The target was the PTB domain engulfment adapter from Acorus, possibly a single domain of that protein.

Target sequence: MASSPTTFTSSSPAPAVPQNGRDAVYVAAVPLRVAGGPAQMMMSAAHNLNLWDLQHYMVALKPPSPHNQIIVYDFQPQNPEDVWVAIAALSSQSVPGVVLERNLKRLPSKSCWFVGLLRPEGLEVAKEFNRLWPTDLKIGHHDCRHYTDGNTFVSSGME

Starting minibinder sequence: NKMSAEAKAKLKALAKALEEQLEMLKKAVKENEDDEDDEEKKELMKMIKELEEMIEYIKELIEQ

Structure prediction before any mutation:
């Protein structure tokens, strides 16, 4: 009988959670990418200045094994390659945005964390959230991070 | 007048960084003036022009 347990502070990522036939909901963050040319030069300079939060956040729904098609949702500018749109965004202006659905075969290996299991009706809830999401994008006020917080809040749960 | 002083300061820093990149590009073109690669030179000159336009626009936003 261990009466004096050693306090183990876990510094590792949270262990995998059994999915019990439900999708696992993750949030991932990747550096914001822009098409090449002058827009890419500007965004690289903005990254180097470190005066903006230029991470791109997305929601990933990972089905239980053996399925391997991960659904990804994110919120981004409609014309991310347009340098004038990028300048407007960096100057605290609202720009036209869009919610997209994509598919991946595996989760990003870094900057990806589990936030919960998808509710039984959660895919339908997530799609309705996407449909109703206002698409004017404003960095720091209504951007991809706010989108991922909202979508994961409504689509996941502790059941 | 809608842009905050903080946003203007960030844009000023960005414009300065882009001007430094522009200077490097212009220097590279001048140092390779005898280059026979017309298509690559054309693309570089186009990028220089676009970068100049971007910097001018950013400065105009700062001055509003």
């Amino acid at each position: 009988m261990a009466s004096s347990p050693t306090t183990f502070t876990s510094s590792s990522p949270a262990p995998a959670v059994p999915q019990n036939g439900r999708d696992a909901v993750y949030v991932a963050a990747v550096p914001l990418r822009v098409a090449g040319g002058p827009a890419q030069m500007m965004m690289s300079a903005a990254h180097n200045l470190n005066l903006w939060d230029l991470q791109h956040y997305m929601v990933a729904l990972k089905p239980p094994s053996p399925h391997n098609q991960i659904i990804v949702y994110d919120f981004q500018p409609q014309n991310p390659e347009d340098v004038w749109v990028a300048i407007a965004a960096l100057s605290s202006q609202s720009v036209p945005g869009v919610v997209l659905e994509r598919n991946l075969k595996r989760l990003p290996s870094k900057s990806c964390w589990f936030v919960g299991l998808l509710r039984p009706e959660g895919l339908e809830v997530a799609k309705e959230f996407n449909r109703l999401w206002p698409t004017d994008l404003k960095i720091g006020h209504h951007d991809c991070r706010h989108y991922t917080d909202g979508n994961t809040f409504v689509s996941s749960g502790m059941e | 007048n809608k842009m905050s002083a903080e946003a203007k300061a960030k844009l000023k820093a960005l414009a300065k960084a882009l001007e430094e990149q522009l200077e490097m590009l212009k220097k590279a073109v001048k140092e390779n003036e005898d280059d026979e690669d017309d298509e690559e030179k054309k693309e570089l000159m186009k990028m220089i022009k676009e970068l100049e336009e971007m910097i001018e626009y950013i400065k105009e936003l700062i001055e509003q």

Nothing was measured in the laboratory, and every structure and effect described here was computed.

Candidate 1 introduced A7I, L18Q, Q21N and Y57M into the starting binder, the initial baseline. In its first helix, A7 grazed target S92, L18 lay against M42 and Q21 against M41; in its second, Y57 covered target W84 and I87. The binder bearing these mutations was predicted to stick less well than the baseline and was discarded. I7 reached target S91 and M57 added V83, but Q18 moved to A45 and N21 only brushed M41 and A45. Poorer nonpolar cover of the two target methionines may have outweighed the gains.

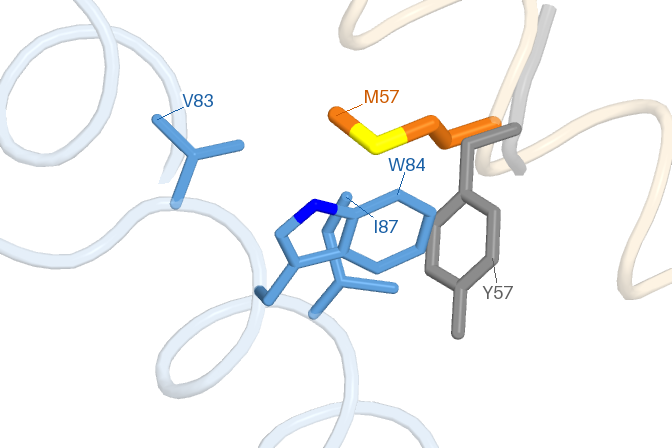
Y57M beside target V83, W84 and I87, with the old side chain gray, the new one orange and target residues blue. Dashes in these pictures mark polar contacts in a single prediction; the description keeps to bonds found in a majority of the models.

Candidate 2 carried K10E and L25Q in the first helix. K10 had hydrogen-bonded to the backbone of target L51 and rested on L51 and W52, while L25 met M41. The model indicated a greatly weakened interface, with no reliable placement of the binder. Glutamate cannot replace lysine as a hydrogen-bond donor, a plausible cause, although L25Q was not tested separately.

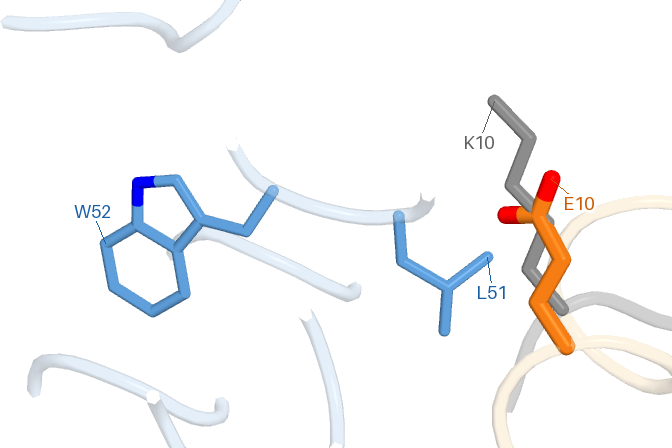
K10E with target L51 and W52.

Candidate 3 combined M3L, M54T, I58E and L61Y. M3, in the N-terminal loop, touched target S91. In the second helix, M54 spanned target P38, M42, V83, W84 and I87, I58 lay on I87, and L61 skimmed I87, S91 and Q93. With these applied, predicted binding was sharply reduced. Y61 leaned on target I87 and hydrogen-bonded to S91, but T54 retained only V83, and L3 and E58 made marginal contacts. Polar groups, especially a carboxylate, probably suited this hydrophobic patch poorly.

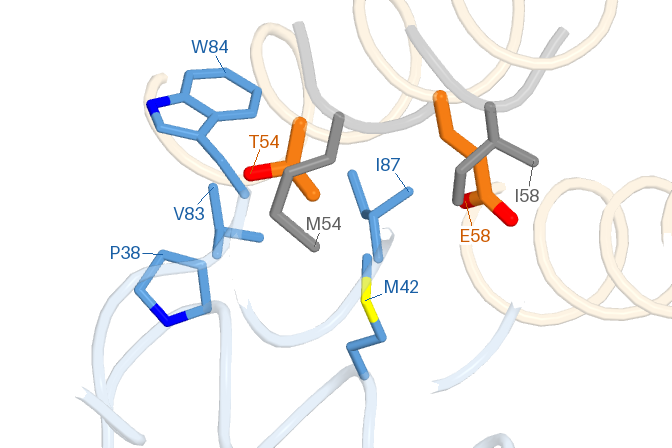
M54T and I58E with target P38, M42, V83, W84 and I87.

Candidate 4 comprised N1S and A13I. N1 had no persistent contact, and A13, in the first helix, touched target L49. This binder was expected to stick about as well as the baseline, which was retained. S1 stayed free, and I13 reached target L51 as well as L49, suggesting room for a larger side chain but little reward.

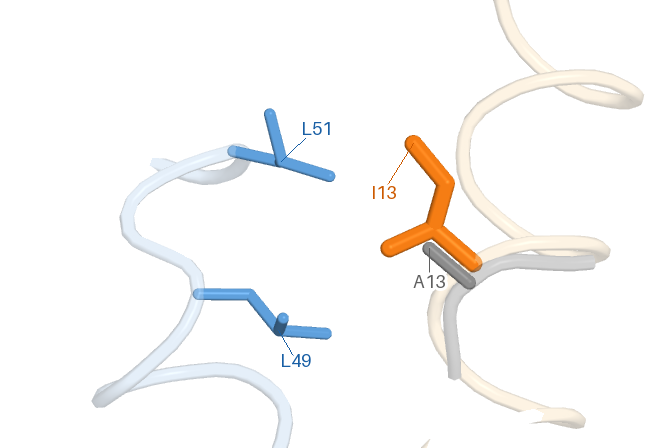
A13I with target L49 and L51.

Candidate 5 contained L14F, L51F, E53D and I58H. L14 sat among target M42, A45, A46, L49 and W52. In the second helix, binder L51 grazed target M41, E53 grazed W84, and I58 rested on I87. According to the model, the interface was much weaker, and no dependable complex emerged. Three aliphatic side chains had become rigid rings that may have fitted badly, but no single mutation could be blamed.

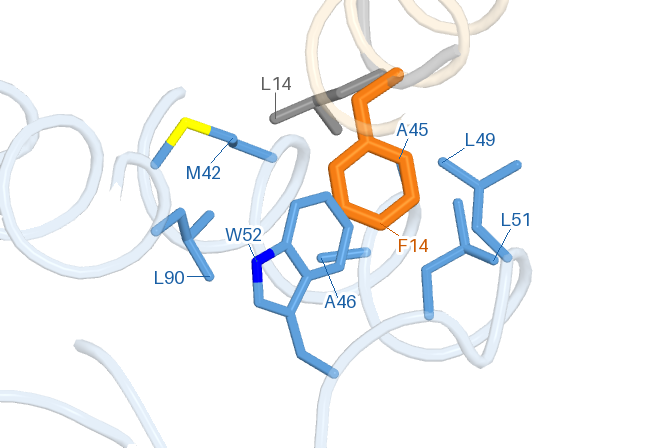
L14F, overlaid on the baseline pose, with target M42, A45, A46, L49, L51, W52 and L90.

Candidate 6 paired M47F and M54A in the second helix. M47 touched target M41, and M54 lay across P38, M42, V83, W84 and I87. With both applied, predicted binding was enhanced, and this design became the baseline. F47 covered target G37 and P38 as well as M41, whereas A54 kept only faint contacts and binder L25 left M41. The ring may have lain well against the glycine and proline, or alanine may have let the helix settle closer; the two effects were not separated.

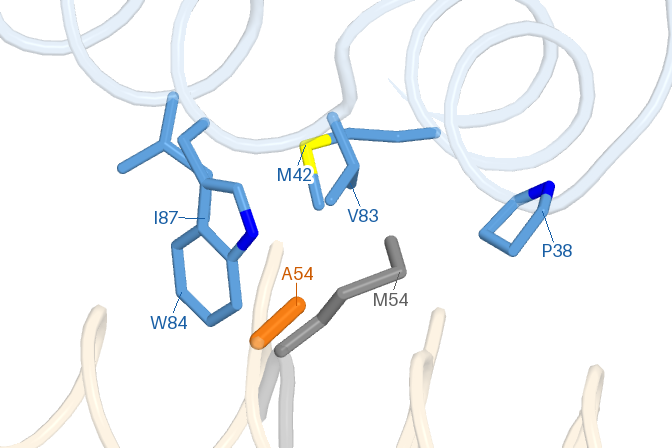
M54A with target P38, M42, V83, W84 and I87.

Candidate 7 introduced K10W, L18Q, E50D and L61F. K10 held the backbone hydrogen bond to target L51, L18 lay on M41 and M42, E50 met P38, and L61 skimmed I87, S91 and Q93. The resulting binder was predicted to stick far worse than the baseline and could not be placed with confidence. Losing lysine's flexible reach and putting an amide beside the target methionines were both plausible causes, echoing candidates 2 and 1.

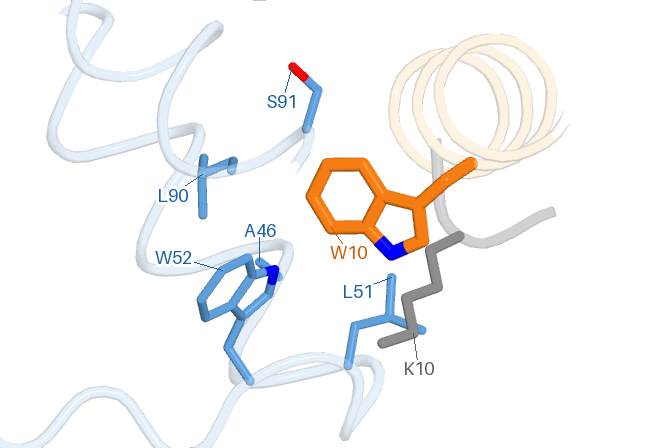
K10W with target A46, L51, W52, L90 and S91.

Candidate 8 carried M3R, E50H, A54V and I58L. M3 touched target S91, E50 touched P38, A54 sat loosely near M42, V83, W84 and I87, and I58 lay on I87. The model indicated a weaker interface. H50 kept target P38 and V54 pressed on W84 and I87, but R3 lost steady contact and L58 scarcely reached I87. Those losses may have mattered, as may a β-branched residue at position 54, which helices accommodate less readily than alanine.

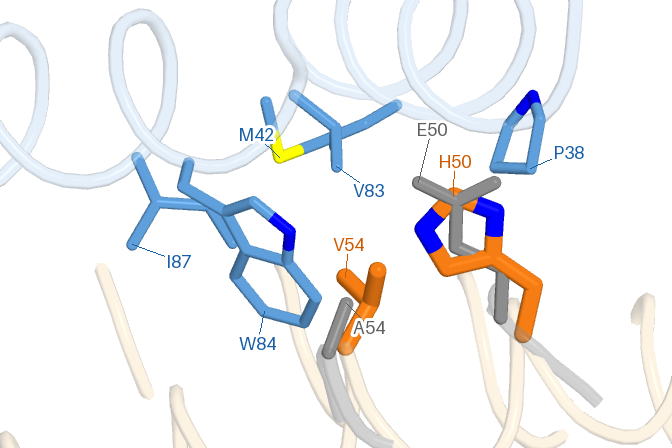
A54V and E50H with target P38, M42, V83, W84 and I87.

Candidate 9 combined M3L, L14W, K16A and Q21E. M3 met target S91, L14 lay among A45, A46, L49 and W52, K16 had no lasting contact, and Q21 rested on M41. With these applied, binding was predicted to improve, and all four entered the baseline. W14 kept the leucine's partners, also reached target M42, I87 and L90, and hydrogen-bonded to the M42 backbone. L3 and E21 kept their predecessors' contacts and A16 made none, while binder A17, L18 and L51 gained target L49, A45 and M42, respectively. Although not isolated, tryptophan was the likeliest contributor, since it bridged two target helices and supplied a ring NH that leucine and phenylalanine lack.

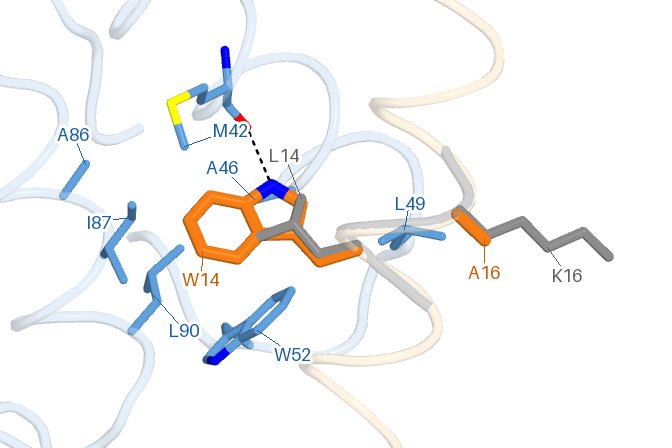
L14W and K16A with target M42, A46, L49, W52, A86, I87 and L90.

Candidate 10 comprised K2N, A9M, E21A and E53A. K2 and A9 made no steady contact, E21 lay on target M41, and E53 on W84. This binder was expected to stick about as well as the baseline and was not adopted. N2 and M9 stayed clear of the target, A21 grazed M41, and A53 still met W84. Neither carboxylate appeared essential.

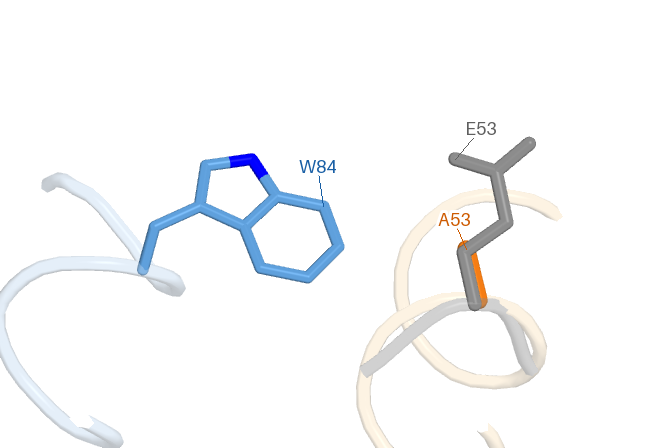
E53A with target W84.

Candidate 11 contained A17M, E21F, E50K and E53A. In the first helix, A17 touched target L49 and E21 touched M41; in the second, E50 met P38 and E53 met W84. The modelled interface was greatly weakened. The binder shifted, with M17 adding target A46, F21 covering P38, M41 and M42, and K50 and A53 only brushing W84. Binder K10 lost its hydrogen bond and its contacts with target L51 and W52. Added bulk at positions 17 and 21 may have levered the first helix out of place.

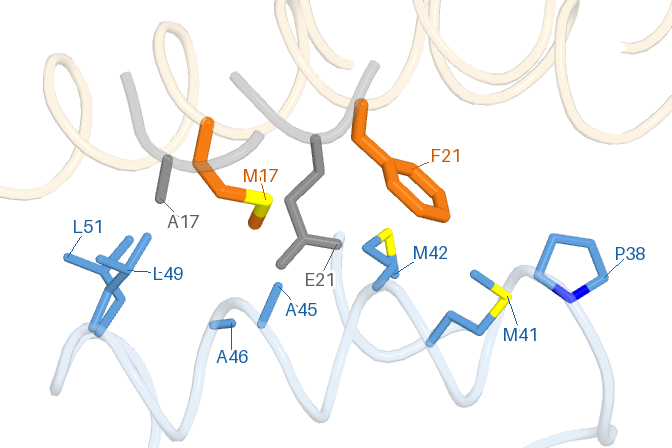
A17M and E21F with target P38, M41, M42, A45, A46, L49 and L51.

Candidate 12 paired N1F with L51M. N1 was free, and binder L51 lay against target P38, M41 and M42. With both applied, predicted binding was maintained, and the baseline stood. F1 reached target S92 and Q93 without evident benefit. M51 kept all the leucine's partners, as might be expected of a flexible hydrophobe of similar size.

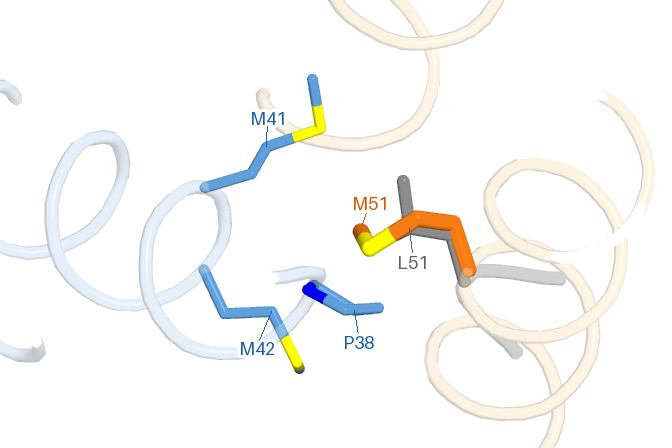
Binder L51M with target P38, M41 and M42.

Candidate 13 introduced F47V and E50V. F47 covered target G37, P38 and M41, and E50 touched P38. The binder bearing them was predicted to stick about as well as the baseline, which was kept. V47 retained only target P38, V50 met P38 and V83, binder L25 regained M41, and L18 lost A45. The ring was thus dispensable here, perhaps because other nonpolar contacts compensated.

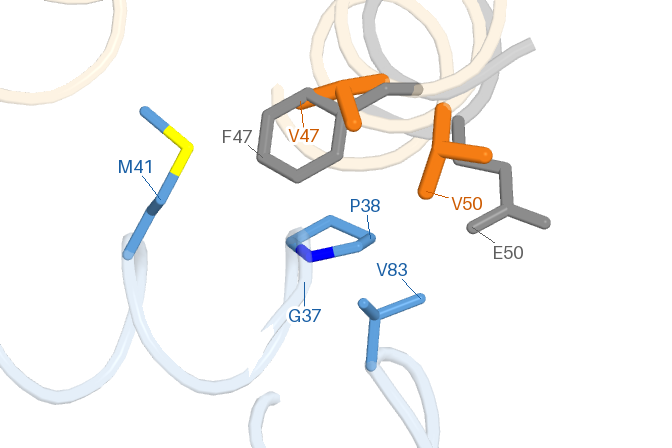
F47V and E50V with target G37, P38, M41 and V83.

Candidate 14 carried E21K, F47V, L51E and Y57V. E21 rested on target M41, F47 on G37, P38 and M41, binder L51 on P38, M41 and M42, and Y57 on W84 and I87. The model indicated a far weaker interface and gave no trustworthy arrangement. As F47V had been tolerated alongside E50V, suspicion fell mainly on the charge placed against nonpolar residues at position 51 and the loss of the ring at 57.

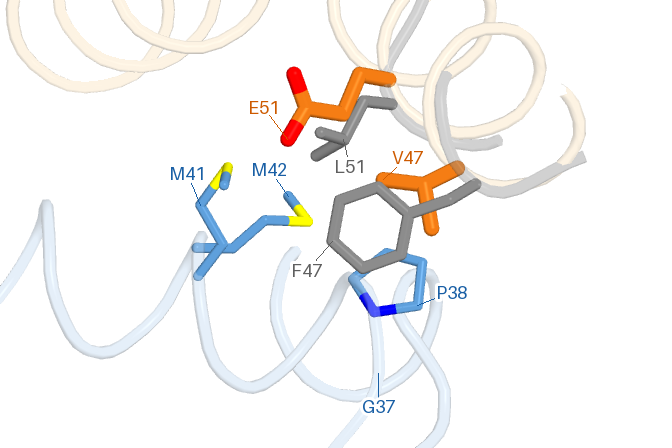
Binder L51E and F47V, overlaid on the baseline pose, with target G37, P38, M41 and M42.

Candidate 15 combined L3F, L11V, L18A and I58S. L3 and L11 both touched target S91, L18 met M42 and A45, and I58 met I87. With these applied, predicted binding fell steeply, and the binder's position was unresolved. Shortening three hydrophobic side chains together probably left too little surface against the target.

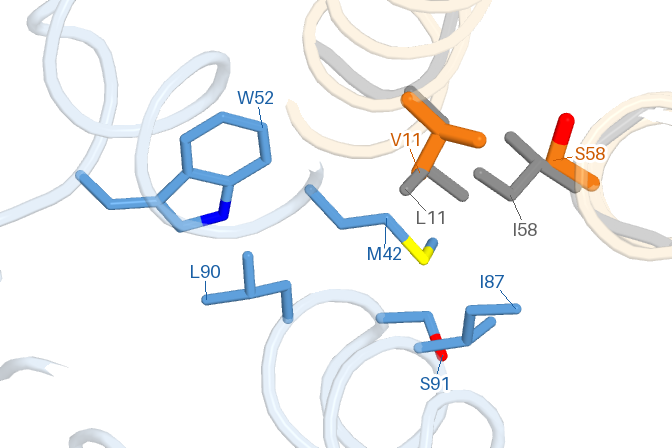
L11V and I58S, overlaid on the baseline pose, with target M42, W52, I87, L90 and S91.

Candidate 16 comprised L11H and E50Q. L11 lay against target S91 and E50 against P38. This binder was expected to stick about as well as the baseline and did not replace it. H11 kept the contact with target S91 and added a hydrogen bond, Q50 stayed on P38, and A54 gained V83. The new bond may merely have offset the cost of burying a polar ring.

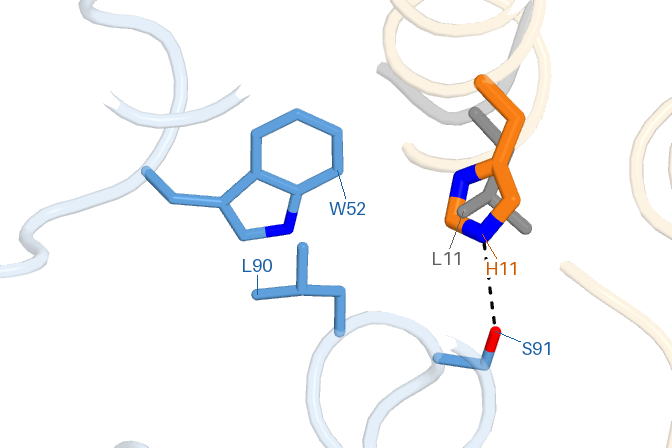
L11H with target W52, L90 and S91.

The best design overall was candidate 9, which carried M3L, L14W, K16A, Q21E, M47F and M54A. It was predicted to bind far better than the starting design, through a confidently modelled interface.

Final sequence: NKLSAEAKAKLKAWAAALEEELEMLKKAVKENEDDEDDEEKKELMKFIKELEEAIEYIKELIEQ

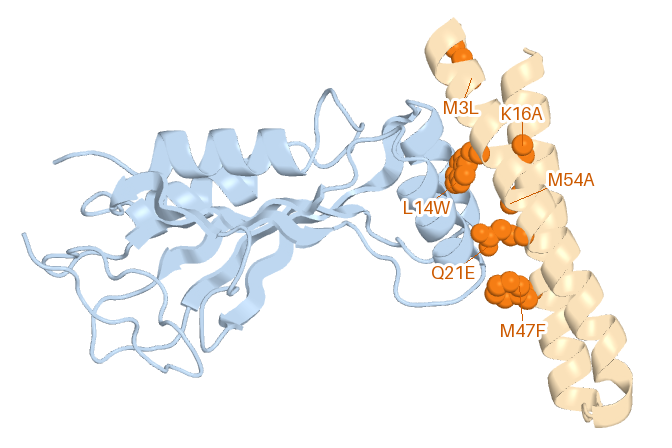
The final complex, with the target pale blue, the binder pale orange and side chains that differ from the start as orange spheres.

Overall, the predictions favored a largely hydrophobic two-helix face with two hydrogen bonds to the target backbone, although the grouping of mutations left individual preferences as inferences. In the binder's first helix, they favored tryptophan at 14, bridging target M42, L49, W52, I87 and L90 and bonding to M42; lysine at 10, bonding to target L51; and leucine at 18, against M42 and A45. In the second, they favored leucine or methionine at 51 against target P38, M41 and M42, alanine at 54, tyrosine at 57 over W84 and I87, and isoleucine at 58 on I87. Position 47, beside target P38, accepted phenylalanine, or valine when paired with V50. Position 11, at target S91, accepted leucine or histidine, and positions 1, 2, 9, 13 and 53 tolerated change. The predictions argued against replacing K10, putting polar or shortened side chains at 18 or 58, placing a charge at 51, and adding bulk at 17 and 21 together.